The target is a bacterial metalloregulator, a transcription factor of the ArsR/SmtB family.

Target sequence: MEPGCDRRDHGRDLQEFGVRERSFHRAARMLHAAGDEARLRLLVRLSEGERCVTDLAAGSDERMSTVSQRLKVLKGEGLVTGRREGKHVYYTLADRHVYDVILSILAHADEQDSSGKDG

Starting binder sequence: SRMRRLAREIMREVEEGPLDEEGIKRLLKERTEGLSAEEAEELLRYLKEFIREYAKRLKDPEPARVVHWTVAQYMQRKIIRKRRAQ

Computed backbone of the complex, before any changes:
């Protein structure tokens, strides 16, 4: 490596990804929160648009308090937001970035699973 | 049905233009004027079906994801508002 060429070319590490150390820590916490299957299912439901807790609990045997607690975890890590309208709180994915991550990881997982079955 | 035909017309415009999120929102606002909550729900079901078919024809998922995100956010909020007004 030539000694003089590194002085002005510092952008080849984590900085090229735009990741600060604090952002790396926050991203890890977000991924950890989303890594629970029940919470992941809620994120997928919310990819279809906003929902209240009653709607999210419908069609399962889970208590509304359990669903609400999962939403609190997701909200605490910035994966979802709540909007109060009337006597209900409506949840949605925090932004398009969260939507893209959830859909991409699921699409990737689906590709891996389908290739393993019909070998 | 009338909502299925409307969904097809909306998707035709989405696929033919390049529409960004704001363009899709304007199109949805225009085309869903006057719909009941029940009609908007039916429309959304057909839109999701057609978005999935659109996605199957693409190698890059980005265009279909923009459409799905925009449609889901706009339509679900509109359905909730219409139900409360009824």
């Amino acid at each position: 490596m030539e000694p003089g060429c590194d002085r002005r070319d510092h952008g080849r590490d984590l900085q090229e990804f735009g990741v600060r150390e604090r952002s790396f820590h926050r991203a890890a916490r977000m991924l950890h929160a989303a890594g629970d299957e029940a919470r992941l299912r809620l994120l997928v439901r919310l990819s279809e648009g906003e929902r209240c807790v009653t709607d999210l609990a419908a069609g399962s045997d889970e208590r509304m308090s359990t669903v609400s607690q999962r939403l609190k975890v997701l909200k605490g890590e910035g994966l979802v937001t709540g909007r109060r309208e009337g006597k209900h709180v409506y949840y949605t994915l925090a932004d398009r970035h969260v939507y893209d991550v959830i859909l991409s990881i699921l699409a990737h997982a689906d590709e891996q699973d389908s290739s393993g079955k019909d070998g | 049905s009338r909502m299925r035909r409307l969904a097809r017309e909306i998707m035709r415009e989405v696929e033919e233009g390049p529409l960004d999120e704001e363009g899709i929102k304007r199109l949805l606002k225009e085309r869903t004027e006057g719909l009941s909550a029940e009609e908007a729900e039916e429309l959304l079901r057909y839109l999701k079906e057609f978005i999935r078919e659109y996605a199957k024809r693409l190698k890059d998922p980005e265009p279909a994801r923009v459409v799905h995100w925009t449609v889901a956010q706009y339509m679900q909020r509109k359905i909730i508002r219409k139900r409360r007004a009824q």

All structures here are computer models, and every effect on binding is predicted from them rather than measured.

## Round 1

Q: What happens with K48M in the binder's helix 3 and V66A in its helix 4?

A: Predicted affinity is essentially unchanged, so the starting design remains the reference. Methionine gives up lysine's salt bridge to target E48 but also removes a positive charge near target R51, and these effects may cancel. Binder H68 loses its hydrogen bond to target E48, while position 66 only grazes target R96 before and after.

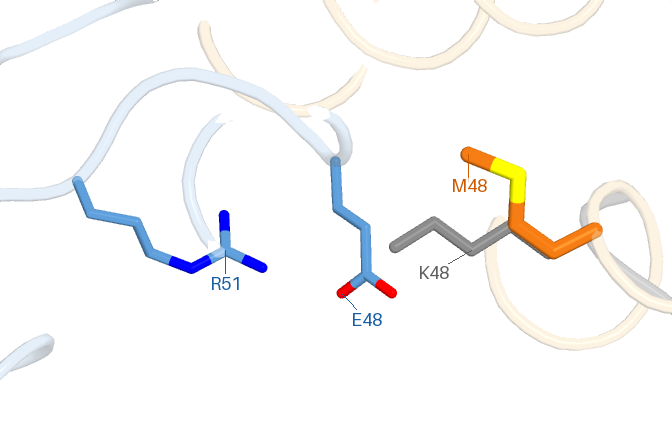
K48M beside target E48 and R51, with the old side chain gray, the new one orange and target residues blue. Here and below, any dashes link polar atoms that lie close in one sampled model; the text counts only contacts that most of the models share.

## Round 2

Q: How do R65Y and Q76F, both in helix 4, fare?

A: They are expected to reduce affinity sharply. In the reference, binder R65 hydrogen-bonds to target S104, and binder Q76 lies along target G49, E50 and R51, hydrogen-bonding to the last. Rigid rings may suit these polar sites poorly, but the variant cannot be placed reliably.

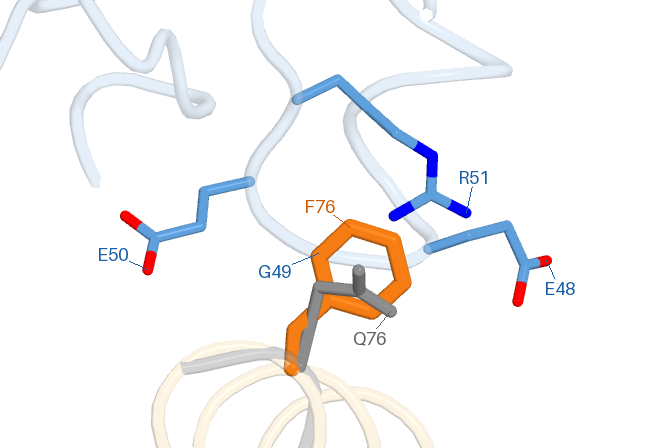
Q76F, laid onto the reference pose, with target E48, G49, E50 and R51.

## Round 3

Q: What about K48V with V66E?

A: The pair comes out far behind in the prediction. Valine cannot form the salt bridge to target E48, but neither could methionine in round 1. Branching at 48 or an acid at 66 could be responsible; with no dependable model of the complex, the cause stays open.

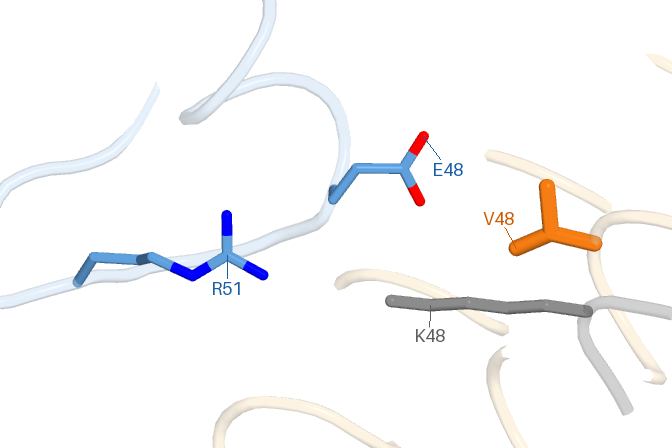
K48V with target E48 and R51.

## Round 4

Q: What do W69F and I80M do in helix 4?

A: A large drop in affinity is predicted. Binder W69 spreads across target L93, D95, R96 and Y99, and binder I80 rests against target E50 and Y90. Phenylalanine offers less surface and methionine is more flexible, so either might loosen the fit, though the variant's placement is uncertain.

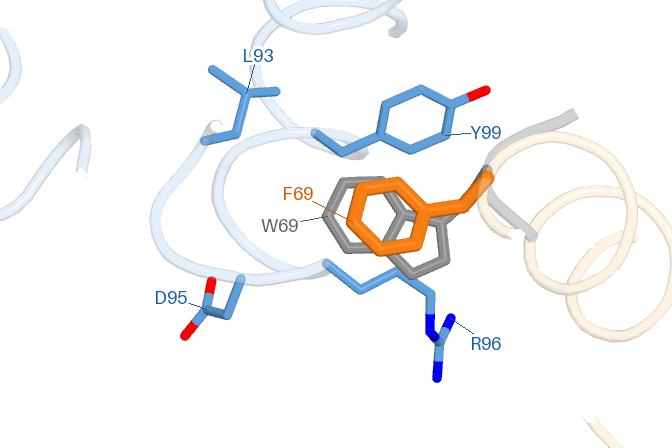
W69F with target L93, D95, R96 and Y99.

## Round 5

Q: How does the binder respond to R65E and H68K?

A: It comes out behind in the prediction. Binder R65 and H68 both lean on target Y99, and H68 hydrogen-bonds to it and to target E48. Lysine removes that ring, while glutamate may bring negative charge near target D100. No trustworthy arrangement emerges to test either idea.

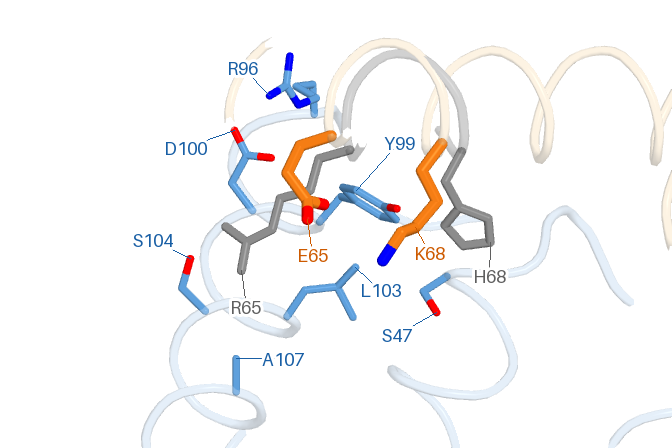
R65E and H68K with target residues including Y99, D100 and S104.

## Round 6

Q: What follows from Q76G and I80V?

A: Affinity is expected to fall steeply. Glycine removes the side chain that met target G49, E50 and R51, and it tends to destabilize helices. Valine shortens the group against target Y90. The model finds no convincing way to dock this variant.

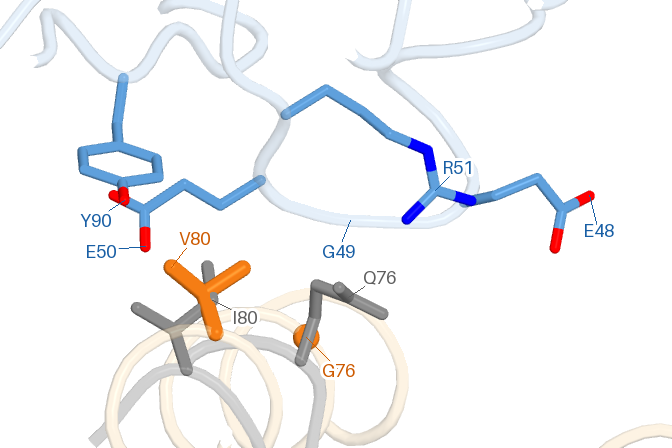
Q76G and I80V with target G49, E50, R51 and Y90.

## Round 7

Q: What if W69F is paired with the loop mutation E33R?

A: This combination is expected to reduce affinity, and its position on the target is unclear. Binder E33 has no lasting target contact in the reference, so suspicion falls on losing tryptophan's broad ring, as in round 4. The charge reversal could still contribute.

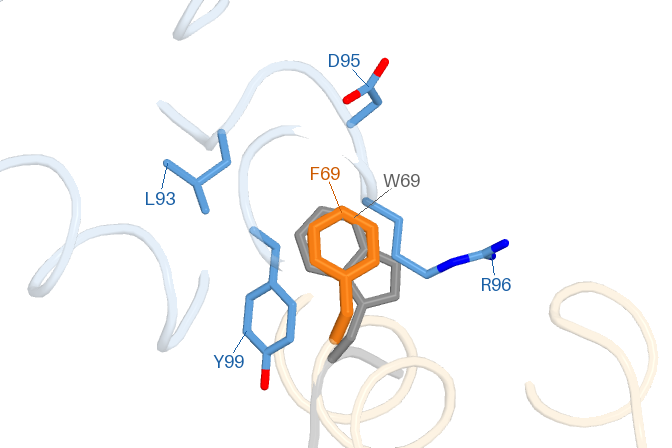
W69F among target L93, D95, R96 and Y99.

## Round 8

Q: How does I80V fare alongside V66Q?

A: The prediction puts this variant level with the reference, which is kept. Binder V80 still reaches target E50 and Y90, and Q66 only brushes target R96. Valine appears tolerated, which suggests that glycine was the main problem in round 6.

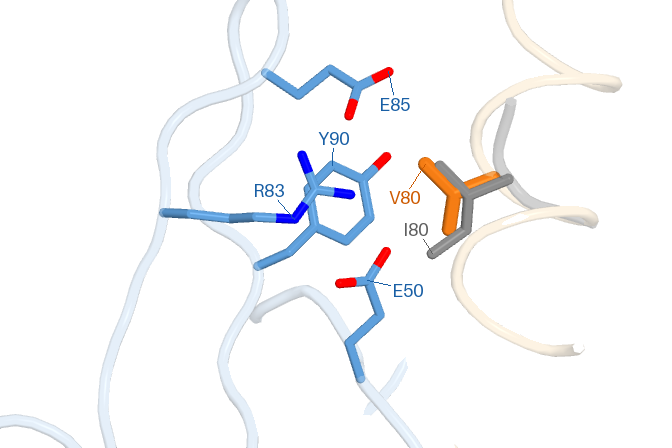
I80V with target E50, R83, E85 and Y90.

## Round 9

Q: What does Q76S do on its own?

A: It is expected to enhance affinity and becomes the reference. Serine stays against target G49 and E50, and trades glutamine's contact with target R51 for a hydrogen bond to the E50 backbone. A short polar side chain seems to suit this target loop, offering a hydroxyl that glycine and phenylalanine lack.

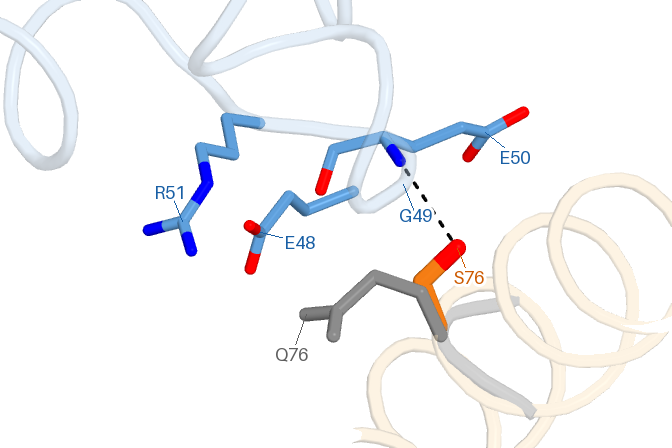
Q76S with target E48, G49, E50 and R51.

## Round 10

Q: What is the effect of R77F in helix 4?

A: It comes out behind in the prediction. Arginine formed a salt bridge with target E50, although it also sat near the positive target R83. Phenylalanine hardly reaches either residue, suggesting that a flexible, basic side chain suits this charged patch better.

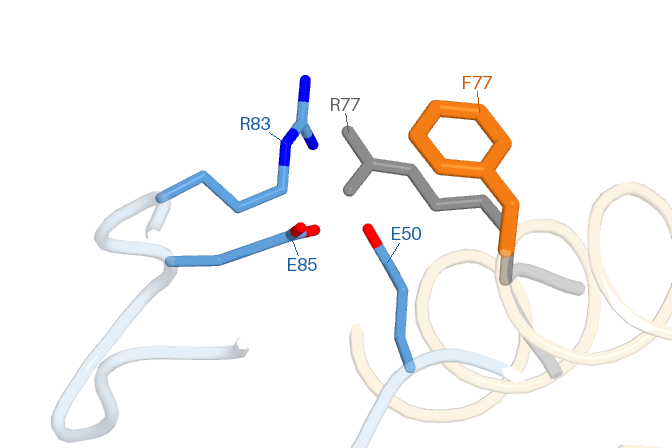
R77F with target E50, R83 and E85.

## Round 11

Q: How do R65L and A72R perform together?

A: They are expected to reduce affinity. Leucine keeps contact with target Y99 and meets D100, but loses L103 and the hydrogen bond to S104. Binder R72 touches target E48, as alanine did, without gaining a salt bridge. Binder V66 settles against target R96, while binder H68 loses its hydrogen bond to target Y99. Either mutation could cause this rearrangement.

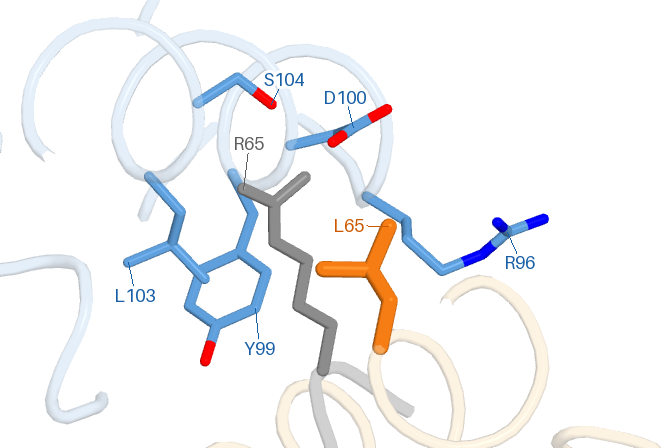
R65L with target Y99, D100, L103 and S104.

## Round 12

Q: What comes of A72S and R81A, both in helix 4?

A: The pair comes out ahead in the prediction, and both are carried forward. Serine sits against target E48 much as alanine did, and position 81 skims target E85 with either side chain. These contacts do not explain the gain.

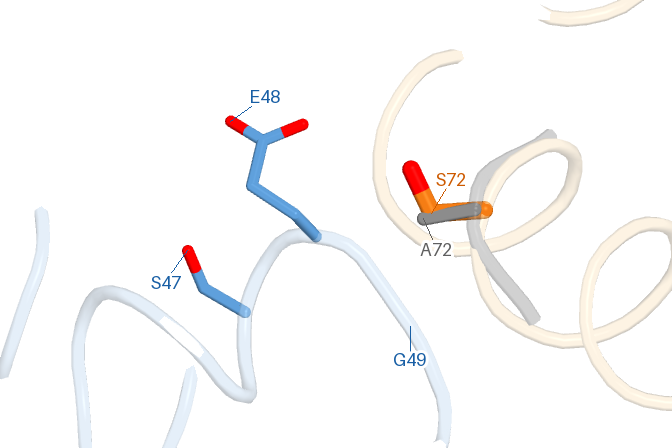
A72S with target S47, E48 and G49.

## Round 13

Q: What happens when K48H and R84H introduce histidines?

A: Together they are expected to enhance affinity, making this the reference. Binder H48 still touches target E48, giving up the salt bridge and backbone hydrogen bond but also the likely repulsion from target R51. Binder H84 stays against target E85 and exchanges that salt bridge for a hydrogen bond to target Y90. Binder H68 now rests on target E48 without hydrogen-bonding to it. Neither salt bridge seems essential, though the credit cannot be divided.

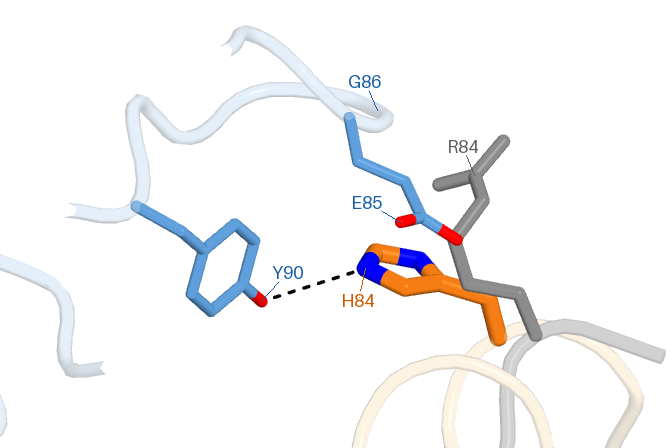
R84H with target E85, G86 and Y90.

## Round 14

Q: How does the design fare with W69E and H84R?

A: It falls far behind in the prediction, with no reliable binding geometry. Glutamate replaces the large ring covering target L93 and Y99 with a charge near target D95. Arginine at 84 was accommodated in earlier references, so W69E is the likelier cause, although H84's hydrogen bond to target Y90 may also be missed.

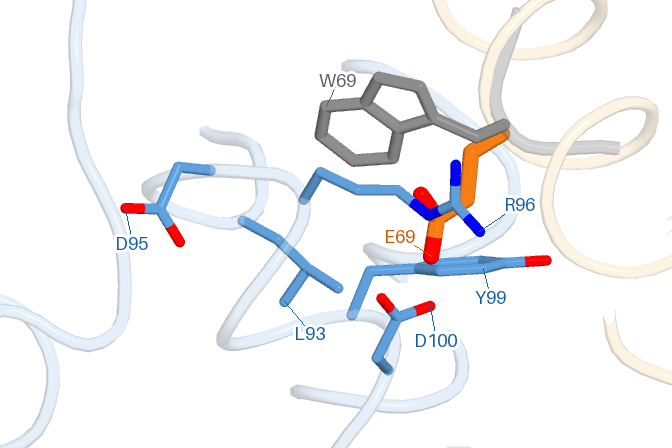
W69E, laid onto the reference pose, with target L93, D95, R96 and Y99.

## Round 15

Q: What do the neighboring mutations I80Y and A81G do?

A: They are expected to reduce affinity greatly. Tyrosine leaves isoleucine's place against target E50 and Y90 and lies on target R51 instead. Glycine loses the faint contact with target E85, and binder H84 picks up target H88. An oversized ring, a less stable helix or both could explain the shift.

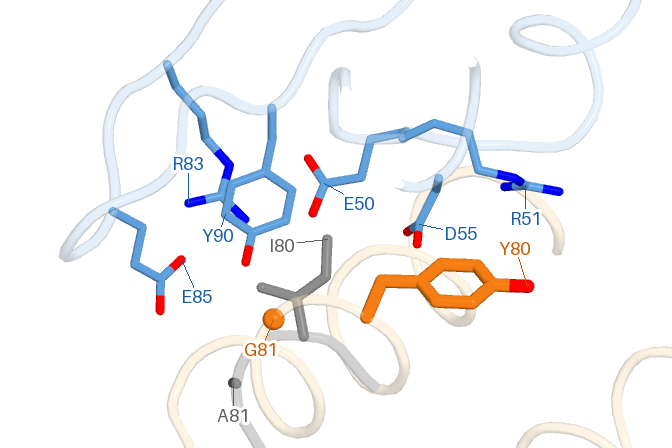
I80Y and A81G with target E50, R51, E85 and Y90.

## Round 16

Q: What does R77K change?

A: Predicted affinity holds about steady, and the reference keeps arginine. Lysine stays against target E50, with neither the salt bridge nor the close approach to target R83. Taken with round 10, this suggests that a basic side chain reaching E50 matters more than the salt bridge itself.

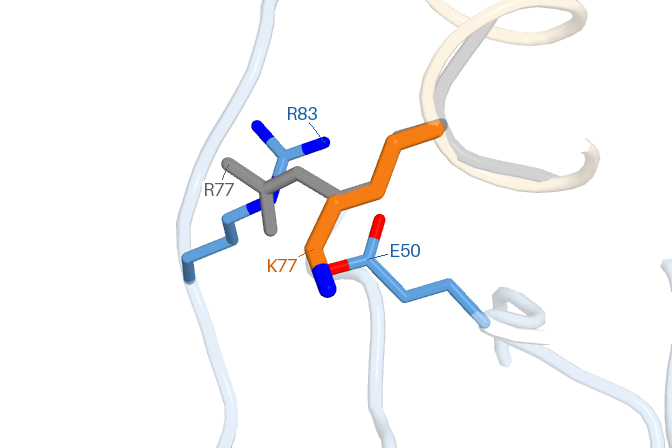
R77K with target E50 and R83.

## Round 17

Q: What about S72Q combined with R77Y?

A: The prediction leaves this pair well behind, by a large margin. Glutamine adds bulk next to target E48, and tyrosine removes the positive charge beside target E50, as phenylalanine did. Both could hurt, but the modelled complex is too uncertain to tell.

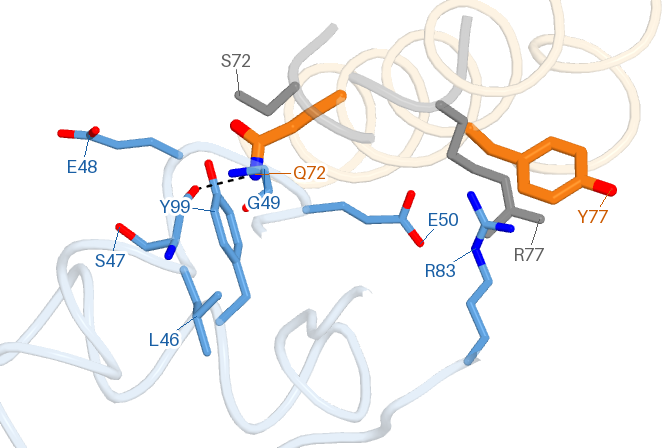
S72Q and R77Y with target residues including E48, E50 and R83.

## Round 18

Q: What does S72N do alone?

A: It is expected to reduce affinity severely. Asparagine keeps contact with target E48 and adds a hydrogen bond to the target S47 backbone. However, binder H48 and H68 lose their hold on target E48, and binder R65 loses target L103. The larger side chain probably pushes the surfaces apart, consistent with the arginine and glutamine variants here.

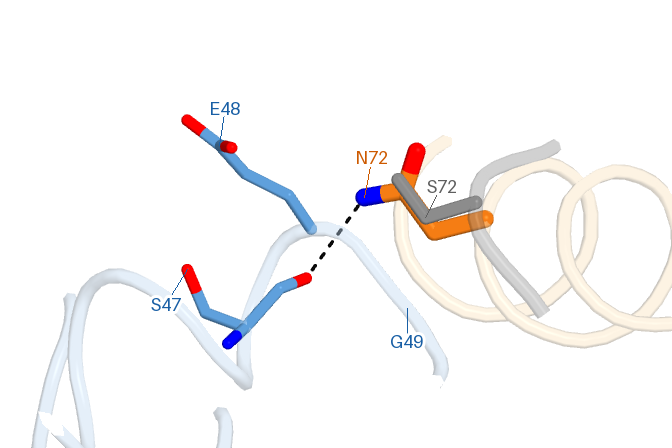
S72N with target S47, E48 and G49.

## Round 19

Q: How do the loop mutation G17N and V66H fare?

A: They come out ahead in the prediction, and both are kept. Binder position 17 has no persistent target contact before or after, and H66 only grazes target R96, as valine did. The contacts offer no explanation for the improvement.

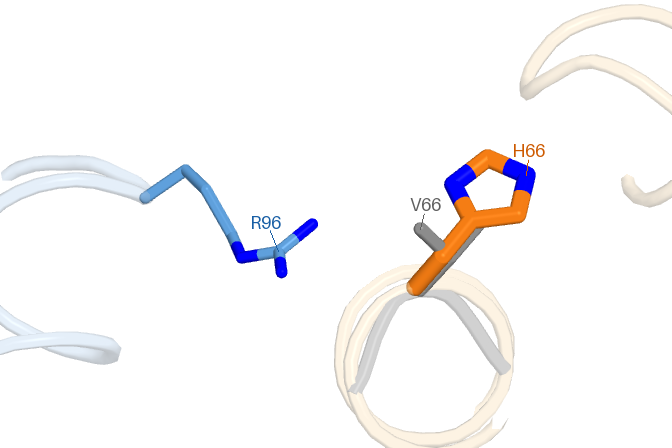
V66H with target R96.

## The resulting design

The round 19 design is the best overall. It carries G17N, K48H, V66H, A72S, Q76S, R81A and R84H, has a confidently modelled interface, and comes out far ahead of the start in the prediction.

Final binder sequence: SRMRRLAREIMREVEENPLDEEGIKRLLKERTEGLSAEEAEELLRYLHEFIREYAKRLKDPEPARHVHWTVSQYMSRKIIAKRHAQ

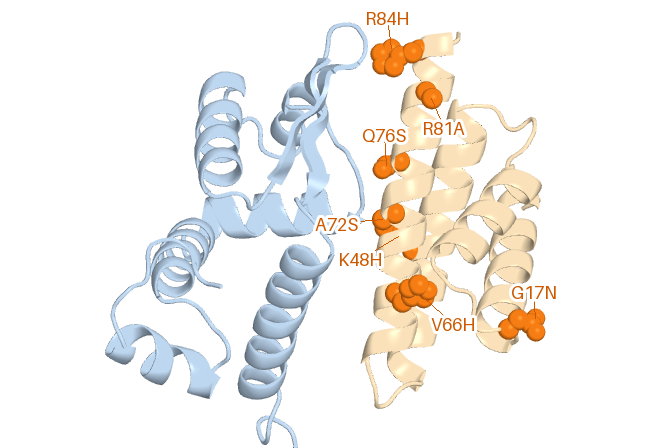
The whole final complex, with the target pale blue, the binder pale orange and side chains that differ from the start as orange spheres.

## What this target wants

The predictions favor an interface carried by binder helix 4. At one end, they favor tryptophan at 69 across target L93, D95, R96 and Y99, with binder R65 and H68 supplying packing and hydrogen bonds around target Y99 and S104. Every variant replacing these residues fell behind, though always with a second mutation. Binder E62, salt-bridged to target R96, and Q73, hydrogen-bonded to target T92, persist but were never varied.

Along target E48 to E50, the predictions favor small side chains: serine or alanine at binder 72, and serine at 76 to reach the target backbone. Position 77 suits arginine or lysine, and 80 suits isoleucine or valine against target Y90. Histidines at binder 48 and 84 are favored as a pair, facing target E48 and E85 without salt bridges.

The clearest things to avoid are extra bulk at 72 and an aromatic ring at 77. With less certainty, the predictions also disfavor a smaller residue at 69, glycine at 76 or 81, and large rings at 76 or 80.